Researcher: Which surface of the target does this binder cover? The target is the cytochrome c-type biogenesis protein from Hyphomonadaceae, possibly just one domain of it, and the binder is a nanobody.
Target sequence: MLRTLTLACTALSLTPIAHAEDATEAEITARIEYLSQSMHCPDTDNLPIAECDTSWGELTRTTIDALVRAGNSDADIIGYYQTRYGSEVVPEALAESIAE
Starting nanobody: QVQLQESGGGLVQSGGSLRLSCAASRNIDSFNIMGWYRQAPGNQRELVASIFSFGYTEYVDSVKGRFTISRDIAENTVYLQMNSLNPEDTAVYYCKGIEDPLGRPTDYWGKGTQVTVSS

Co-folded model of the target and the binder:
Amino acid sequence: MLRTLTLACTALSLTPIAHAEDATEAEITARIEYLSQSMHCPDTDNLPIAECDTSWGELTRTTIDALVRAGNSDADIIGYYQTRYGSEVVPEALAESIAE
Amino acid sequence: QVQLQESGGGLVQSGGSLRLSCAASRNIDSFNIMGWYRQAPGNQRELVASIFSFGYTEYVDSVKGRFTISRDIAENTVYLQMNSLNPEDTAVYYCKGIEDPLGRPTDYWGKGTQVTVSS
Repeated sequence: MLRTLTLACTALSLTPIAHAEDATEAEITARIEYLSQSMHCPDTDNLPIAECDTSWGELTRTTIDALVRAGNSDADIIGYYQTRYGSEVVPEALAESIAE
Repeated sequence: QVQLQESGGGLVQSGGSLRLSCAASRNIDSFNIMGWYRQAPGNQRELVASIFSFGYTEYVDSVKGRFTISRDIAENTVYLQMNSLNPEDTAVYYCKGIEDPLGRPTDYWGKGTQVTVSS
């Protein structure tokens, strides 16, 4: 009986990309949490942004999420908030850590 | 105070396209977020698309690939290009802007424009 060529399924070599995207989402979530815990709600006793229940807090958490997903580094995001709001939002030690 | 004025709504056949415009009474580059919301009868107003001051855009899943939000800072206008419309897109569409000049965000809403998609 004639033997037909078996088609080797090219490995879909693929799933490594899917796994990388899963790790990327976990890294994104961790960064958002880190940034929201490291910076402060203004006009409070250093309440983290993560716990800031004001309209400013909600806007800021939404904006941090978007800044991370847009590809900005933590240093760039901290600098953005330092420039706009100063030490009430970005502790001096944190601001110095990104200043070079 | 900022005033937002929507235009470009109307009646369109399923599969058609519309472009909505939202003209602001002053410079829009100071807005942290601008976006489009819609409200169908009997439903709550829901987010459709948003654009951040740094250019990043977000869409609700049901419109991804069909709708595009954009802005023209020189014209103080935000657009929503709506392609491949279907009857589920029928709603009043509202422009929203969020501005935070002093750490106290203020929401601005337009009056809305009707979009009706016939089958």

Modeller: Mostly a helical surface, greasy in the middle and polar at its edges. Ser55, Trp56, Leu59, Thr62, Ala66, Leu67 and Ala70 of the target run along it, with Asp65, Arg69, Arg84 and Tyr85 adding charge and polarity, and Pro42 and Asp43 on a nearby loop. In the nanobody, numbered sequentially along the chain, Asn32 and Ile33 in CDR1 and Ile98 in CDR3 pack on Leu59. In CDR2, Phe52 lies on Thr62 and Ala66, Phe54 on Ala66, Leu67 and Ala70, and Tyr56 on Ala66, Arg69 and Ala70. In CDR3, Asp100 hydrogen-bonds to Trp56 and Tyr85 and packs on Leu59, while Pro105 covers Ser55, Trp56 and Leu59. One awkward spot is the binder's Glu58, close to the target's Asp65, which has the same charge.

Researcher: How firm is all this?

Modeller: Structures and outcomes alike come from computation on the modelled interface; no experiment stands behind them. Each mutant is compared with the parent sequence, meaning the best design so far.

Researcher: Start with CDR2 and CDR3 together. Does Tyr56Phe + Ile98Met undermine what the parent sequence already does well against the target?

Modeller: Yes, it is predicted to undermine it badly, so the parent sequence stays. Tyr56 covers Ala66, Arg69 and Ala70, and Ile98 sits on Leu59; in the mutant, neither new side chain can be placed reliably. Both substitutions are mild, and the contacts don't show which one does the damage.

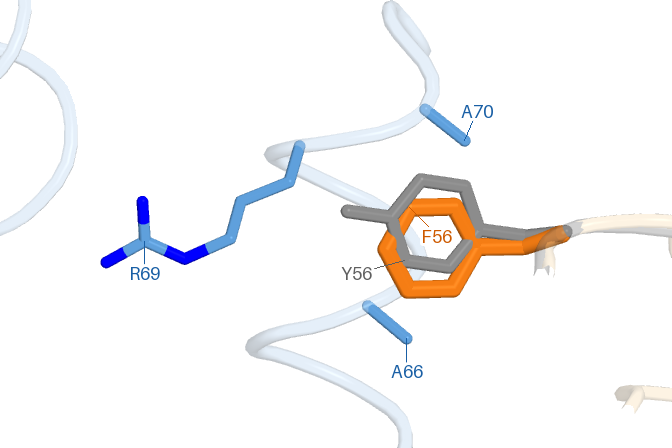
Tyr56Phe laid onto the earlier design's pose, with the old side chain gray, the new one orange and the target's Ala66, Arg69 and Ala70 blue. Each close-up shows one of several predicted models, with close polar atoms joined by dashes; some don't hold up in repeat predictions, and the text doesn't count them.

Researcher: Should I expect Pro101Val, in CDR3, to boost binding?

Modeller: Yes, a large boost is predicted, and this mutant becomes the parent sequence. The contacts don't explain it, because neither Pro101 nor Val101 holds a steady contact with the target. Proline is unusually rigid, so the effect may come through the shape of the loop, but that is only an inference.

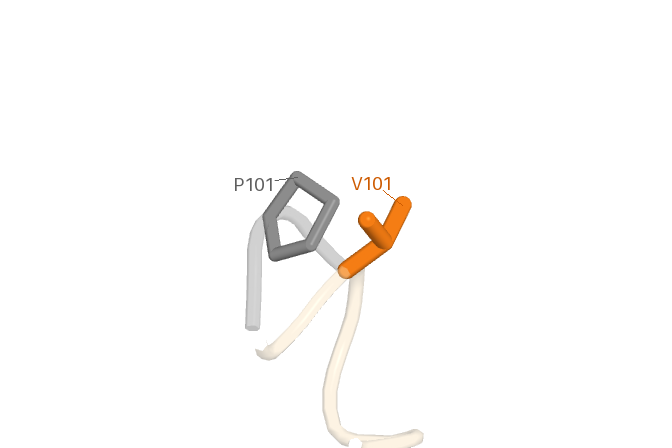
Pro101Val in CDR3, with no target residue close enough to be drawn.

Researcher: If you tried Phe54Met + Tyr56Phe in CDR2, what outcome for binding would you anticipate?

Modeller: A steep decline, by prediction, so Pro101Val remains the parent. Phe54 packs on Ala66 and Leu67, beside Tyr56 on Ala66, Arg69 and Ala70, and the model gives no trustworthy position for either replacement. Methionine is greasy but lacks an aromatic ring, which may matter here, though the pair can't be separated.

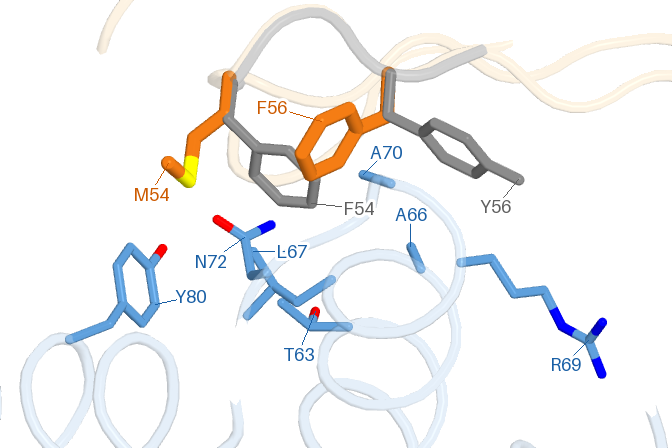
Phe54Met and Tyr56Phe laid onto the earlier design's pose, near Ala66, Leu67, Arg69, Ala70 and Tyr80 of the target.

Researcher: Is Phe54Arg an upgrade?

Modeller: No, it is predicted to be a severe downgrade, and the parent sequence is unchanged. Phe54 rests on Ala66 and Leu67, whereas Arg54 has no dependable modelled position. A likely reason is that a charged side chain is a poor substitute for a greasy ring against alanine and leucine.

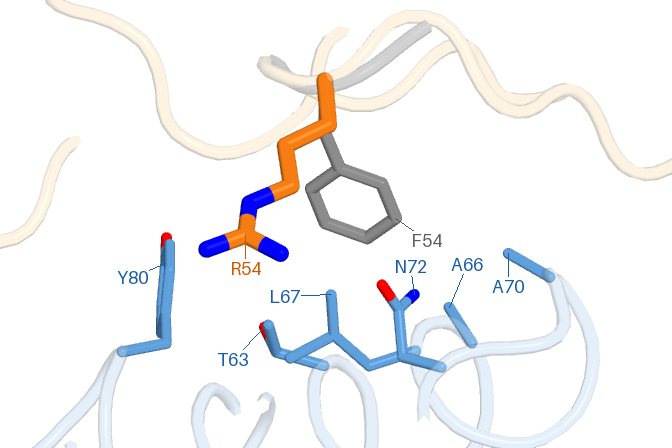
Phe54Arg laid onto the earlier design's pose, with Ala66, Leu67 and Ala70 among the target residues drawn.

Researcher: Back to CDR3. Does Asp100Glu + Pro105Val undermine what the parent sequence already does well?

Modeller: No, it is predicted to build on it, with a plain improvement, and the double mutant becomes the parent sequence. Asp100 has a hydrogen bond to Tyr85; Glu100 keeps one, packs on Trp56 and Leu59, and adds a salt bridge with Arg84. Val105 covers the same Ser55, Trp56 and Leu59 as Pro105 did. Glutamate's extra length may help it reach more of the target, but the two substitutions arrive together, so neither can claim the gain.

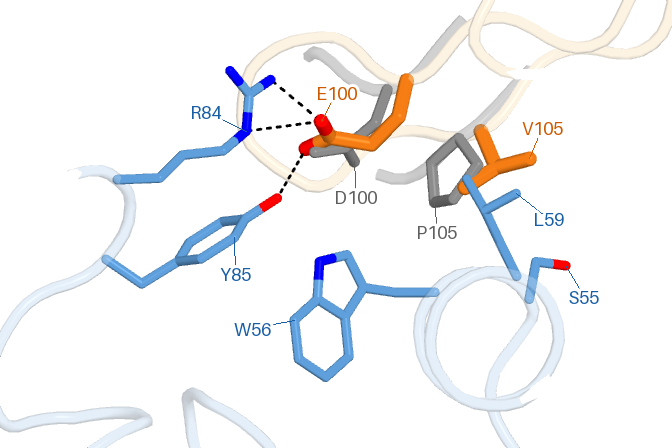
Asp100Glu and Pro105Val beside Ser55, Trp56, Leu59, Arg84 and Tyr85 of the target.

Researcher: Should I expect Glu100Ile to boost binding?

Modeller: No, expect a sharp decline, according to the prediction; the parent sequence holds. Glu100 combines packing on Trp56 and Leu59 with a salt bridge to Arg84 and a hydrogen bond to Tyr85. Ile100 is not confidently placed. Its side chain is greasy and can form neither polar link, which probably accounts for the loss.

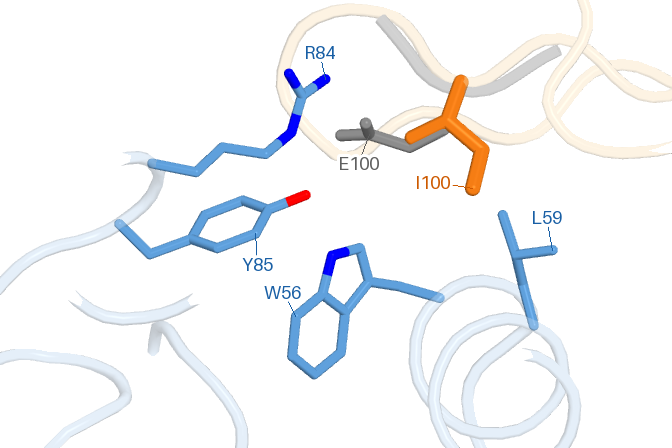
Glu100Ile laid onto the earlier design's pose, facing Trp56, Leu59, Arg84 and Tyr85 of the target.

Researcher: If you tried Phe54Tyr, what outcome for binding would you anticipate?

Modeller: A large decline is predicted, so nothing is carried forward. In the current parent, Phe54 packs on Ala66, Leu67 and Ala70; Tyr54 loses that well-defined placement. The ring is still there, so the added polar hydroxyl is the likely problem in such greasy surroundings.

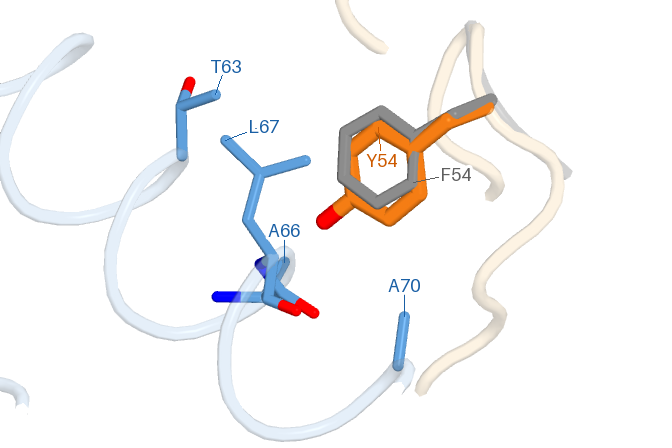
Phe54Tyr laid onto the earlier design's pose, near Thr63, Ala66, Leu67 and Ala70 of the target.

Researcher: Is Glu100Gln an upgrade?

Modeller: No, more of a sidegrade: predicted binding is about the same, and the parent keeps Glu100. Gln100 gives up the salt bridge with Arg84 and the hydrogen bond to Tyr85. It still packs on Trp56 and Leu59, and its side chain hydrogen-bonds to the backbone of Trp56. It also gains a hydrogen bond to Thr60, and its own backbone bonds to Arg84. Nearby, Val101's backbone bonds to Trp56 and the binder's Leu102 reaches Pro42 and Tyr85, while Asn32 loses Leu59 and Phe52 loses Thr62. The new polar contacts plausibly offset the lost charge.

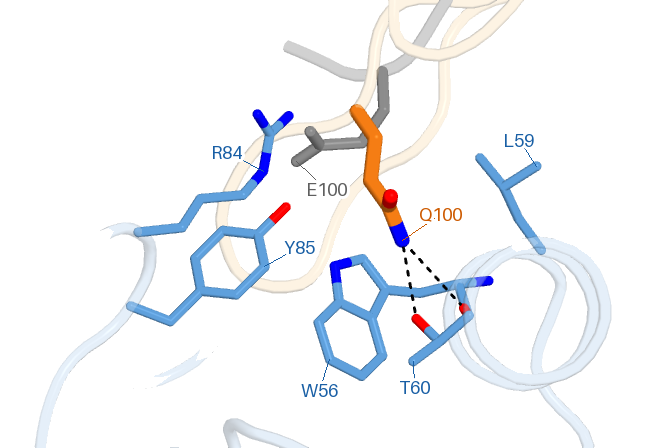
Glu100Gln beside Trp56, Leu59, Thr60, Arg84 and Tyr85 of the target.

Researcher: Does Val105Ile, in CDR3, undermine what the parent sequence already does well?

Modeller: Yes, a plain loss is predicted, and Val105 stays. Ile105 touches the same Ser55, Trp56 and Leu59, but Ile98 elsewhere in the loop loses its packing on Leu59. The slightly larger side chain may crowd the loop a little.

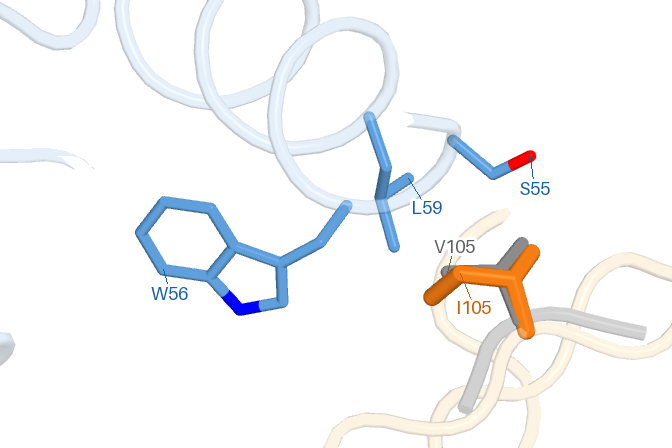
Val105Ile beside Ser55, Trp56 and Leu59 of the target.

Researcher: Should I expect Phe54Ile to boost binding?

Modeller: No, expect a heavy loss, by prediction, with the parent sequence retained. Phe54's packing on Ala66, Leu67 and Ala70 gives way to an Ile54 whose position is uncertain. Isoleucine is greasy but smaller and not aromatic, so greasiness alone does not seem to be enough.

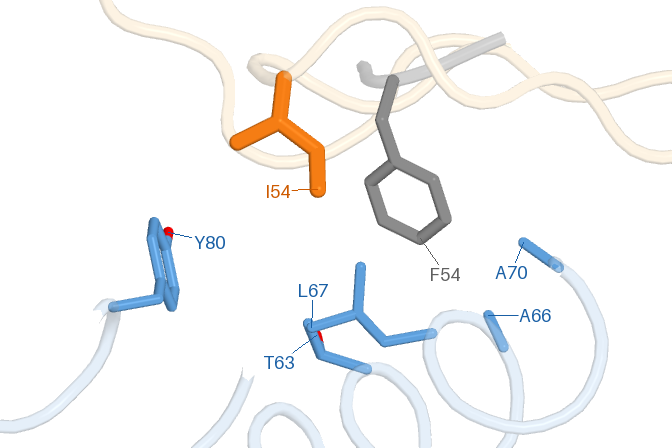
Phe54Ile near Thr63, Ala66, Leu67, Ala70 and Tyr80 of the target.

Researcher: If you tried Ile33Phe + Phe52Tyr, one in CDR1 and one in CDR2, what outcome for binding would you anticipate?

Modeller: A marked decline is predicted, and the parent sequence stands. Ile33 packs on Leu59, but Phe33 makes no lasting contact with the target. Tyr52 still covers Thr62 and Ala66, as Phe52 does. The visible loss is at position 33, perhaps because the bulkier ring fits poorly, but the pair is not tested apart.

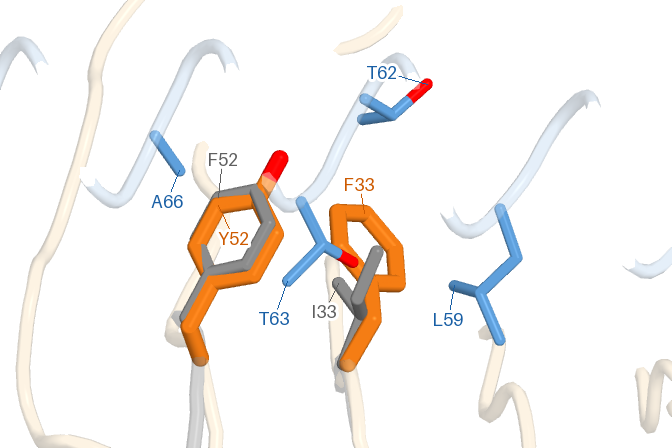
Ile33Phe and Phe52Tyr near Leu59, Thr62, Thr63 and Ala66 of the target.

Researcher: Is Tyr56Glu + Val105Ile an upgrade?

Modeller: No, a drastic downgrade is predicted, so neither substitution is kept. Tyr56 loses its modelled hold on Ala66, Arg69 and Ala70, and Val105 its hold on Ser55, Trp56 and Leu59, since neither replacement settles convincingly. Val105Ile alone costs less than this, so Tyr56Glu probably adds harm: glutamate has no ring to lay against the alanines.

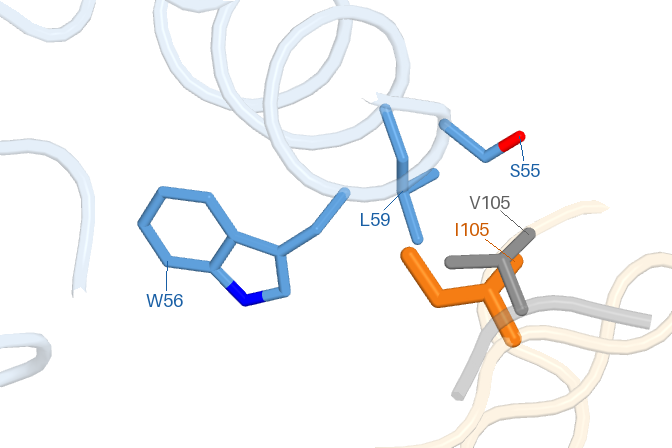
Val105Ile, from the double mutant, laid onto the earlier design's pose near Ser55, Trp56 and Leu59 of the target.

Researcher: Does Phe52Leu, in CDR2, undermine what the parent sequence already does well?

Modeller: Yes, the prediction is that it does so severely, and Phe52 remains. Phe52 packs on Thr62 and Ala66, while the model is unsure where Leu52 goes. The smaller, non-aromatic side chain probably covers this patch less well.

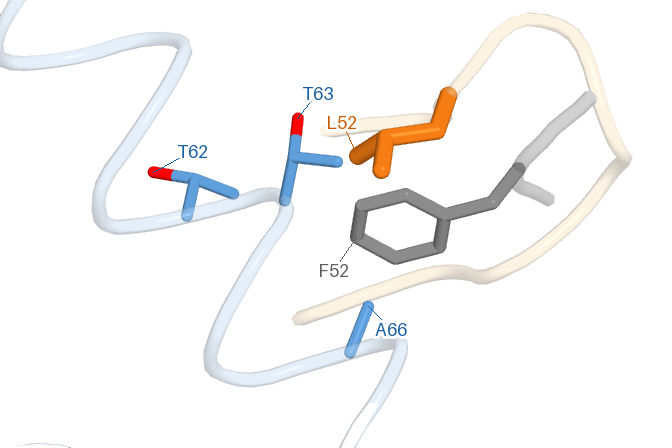
Phe52Leu near Thr62, Thr63 and Ala66 of the target.

Researcher: Should I expect Gly103Leu, in CDR3, to boost binding?

Modeller: Yes, a plain boost is predicted, and this mutant becomes the parent sequence. Gly103 has no side chain and only grazes Trp56. Leu103 packs on Pro42, Trp56 and Tyr85, so the likely benefit is greasy cover where there was almost none.

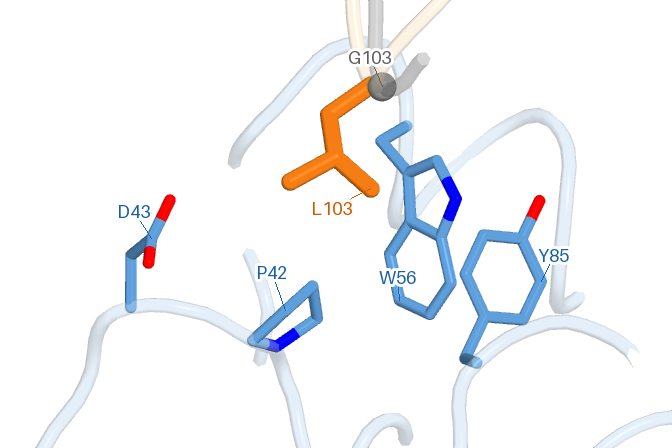
Gly103Leu near Pro42, Asp43, Trp56 and Tyr85 of the target.

Researcher: If you tried Phe54Leu + Tyr56Gly in CDR2, what outcome for binding would you anticipate?

Modeller: A very large decline, by prediction, and the parent keeps both aromatics. Phe54 packs on Ala66, Leu67 and Ala70; Leu54 holds only Leu67 and picks up Tyr80. Tyr56's contacts with Ala66, Arg69 and Ala70 shrink to a light touch on Ala70, and Ile98 loses Leu59. Lost side-chain bulk is the probable cause, with the blame shared between the two.

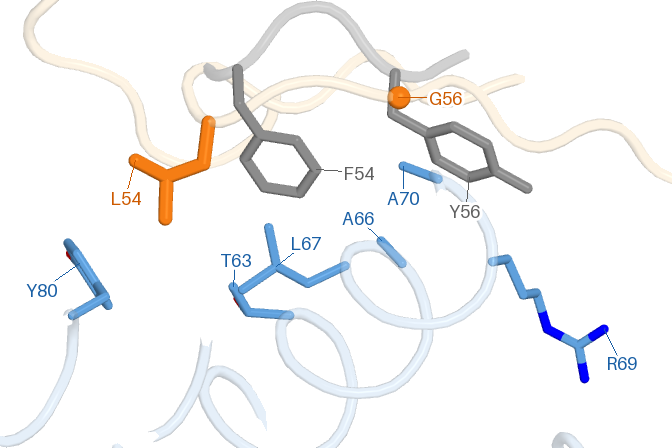
Phe54Leu and Tyr56Gly near Ala66, Leu67, Arg69, Ala70 and Tyr80 of the target.

Researcher: Is Phe54Leu + Glu100Gln an upgrade?

Modeller: No, it is predicted to be a major downgrade, and the parent sequence is untouched. Neither Leu54 nor Gln100 has a reliable modelled position, leaving Phe54's packing and Glu100's polar links to Arg84 and Tyr85 in doubt. Glu100Gln alone is roughly neutral in the earlier parent, so suspicion falls on the loss of the ring at 54, without proving it.

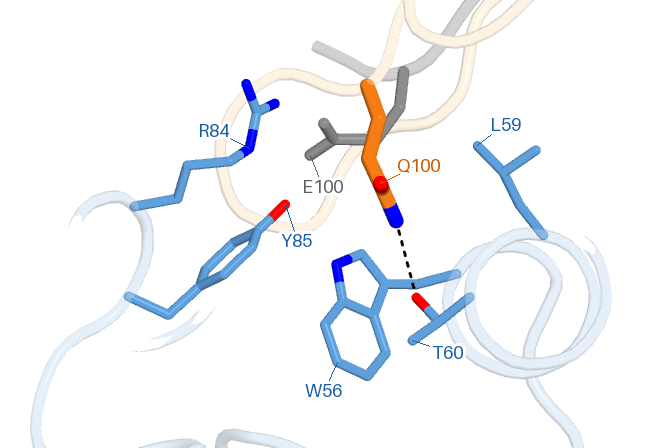
Glu100Gln, from the double mutant, near Trp56, Leu59, Thr60, Arg84 and Tyr85 of the target.

Researcher: Does Leu103Tyr undermine what the parent sequence already does well?

Modeller: No, it keeps pace: predicted binding is about the same, and Leu103 is retained. Tyr103 packs on the same Pro42, Trp56 and Tyr85 and adds a hydrogen bond to the target's Glu88. That extra bond brings no clear predicted gain, perhaps because the shared packing matters most.

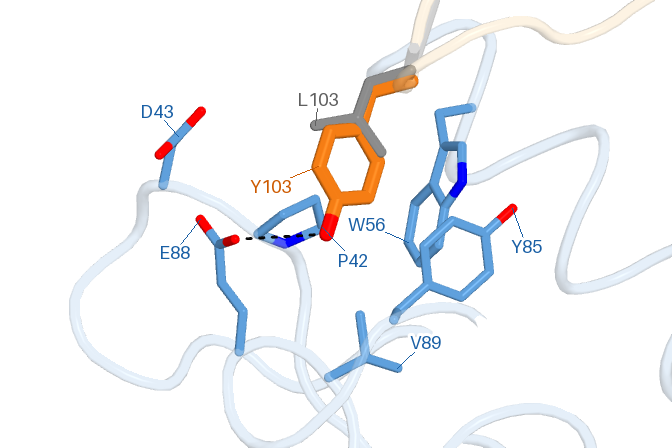
Leu103Tyr near Pro42, Trp56, Tyr85 and Glu88 of the target.

Researcher: Should I expect Tyr56Leu + Ile98Trp to boost binding?

Modeller: No, expect a profound decline, as predicted, with no change to the parent. Leu56 keeps Ala66 and Ala70 but loses Arg69. Trp98 gains ground, covering the target's Glu58 and Thr62 as well as Leu59, yet Glu100 loses its packing on Leu59. The large tryptophan may disturb its neighbours, though the two substitutions can't be told apart.

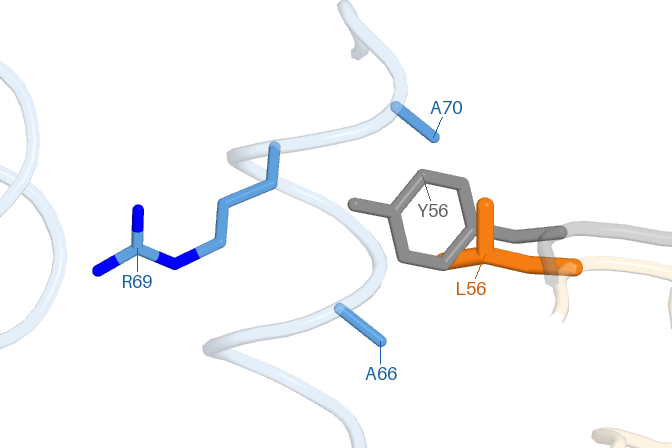
Tyr56Leu, from the double mutant, near Ala66, Arg69 and Ala70 of the target.

Researcher: If you tried Asn32Tyr, in CDR1, what outcome for binding would you anticipate?

Modeller: A severe decline is predicted, so Asn32 stays. The contacts don't explain it: Asn32 packs only on Leu59, while Tyr32 packs on Leu59 and Arg84 and hydrogen-bonds to Tyr80 and Arg84. More contacts do not guarantee a better predicted binder.

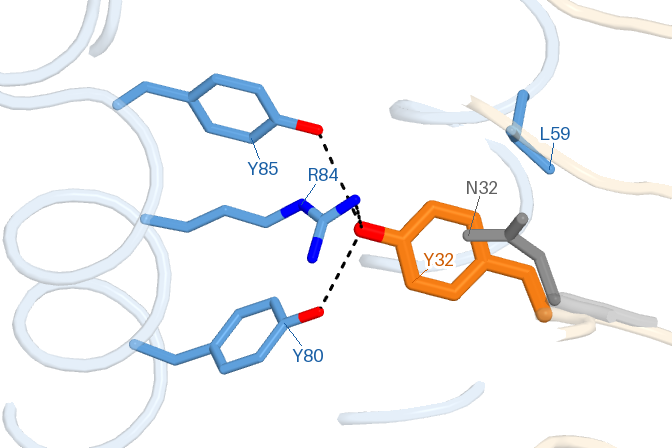
Asn32Tyr near Leu59, Tyr80, Arg84 and Tyr85 of the target.

Researcher: Which design comes out best overall?

Modeller: The Gly103Leu mutant, which also carries Pro101Val, Asp100Glu and Pro105Val. It is predicted to be far better than the starting nanobody, and its modelled interface is confident.
Final nanobody: QVQLQESGGGLVQSGGSLRLSCAASRNIDSFNIMGWYRQAPGNQRELVASIFSFGYTEYVDSVKGRFTISRDIAENTVYLQMNSLNPEDTAVYYCKGIEEVLLRVTDYWGKGTQVTVSS

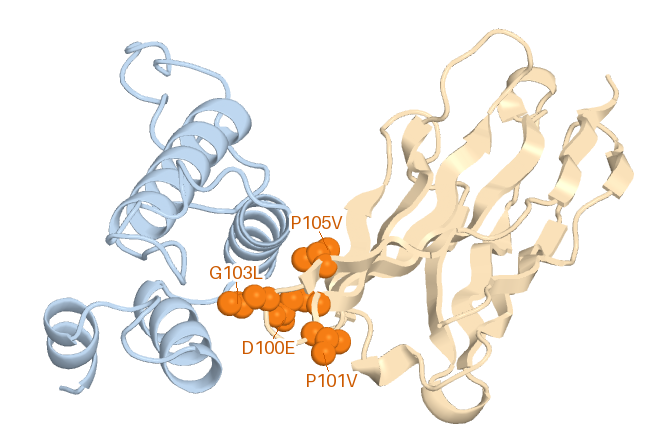
The whole final complex, with the target pale blue, the binder pale orange and the side chains that differ from the start shown as orange spheres.

Researcher: So what does this target want from a binder?

Modeller: The predictions favor a greasy, aromatic CDR2 over the helix and a CDR3 that mixes packing with polar contacts. Position 54 gives the clearest lesson: keep phenylalanine over Ala66, Leu67 and Ala70, since tyrosine, isoleucine and arginine each fail alone, and methionine and leucine fail in combinations. Phenylalanine is also favored at 52, where leucine alone loses heavily; tyrosine there is tested only alongside Ile33Phe. Tyrosine looks best at 56, but every replacement comes with a second substitution, so that stays tentative.

In CDR3, position 100 favors a side chain that can both pack on Trp56 and Leu59 and form hydrogen bonds. Glutamate and glutamine are about equal, while isoleucine is poor, so the charge itself seems dispensable. Position 103 favors a sizeable side chain over Pro42, Trp56 and Tyr85, with leucine and tyrosine level. At 105, valine is preferred to isoleucine; its edge over proline is unproven, because that change arrives with Asp100Glu. Valine is strongly favored over proline at 101, for reasons the contacts don't reveal.

Around Leu59, the predictions favor leaving Asn32 alone and, more tentatively, Ile33 and Ile98, whose replacements are tested only in pairs. The things to avoid are charge or an added hydroxyl at 54, a purely greasy side chain at 100, and extra bulk at 32 or 105, even when the model shows contacts kept or gained.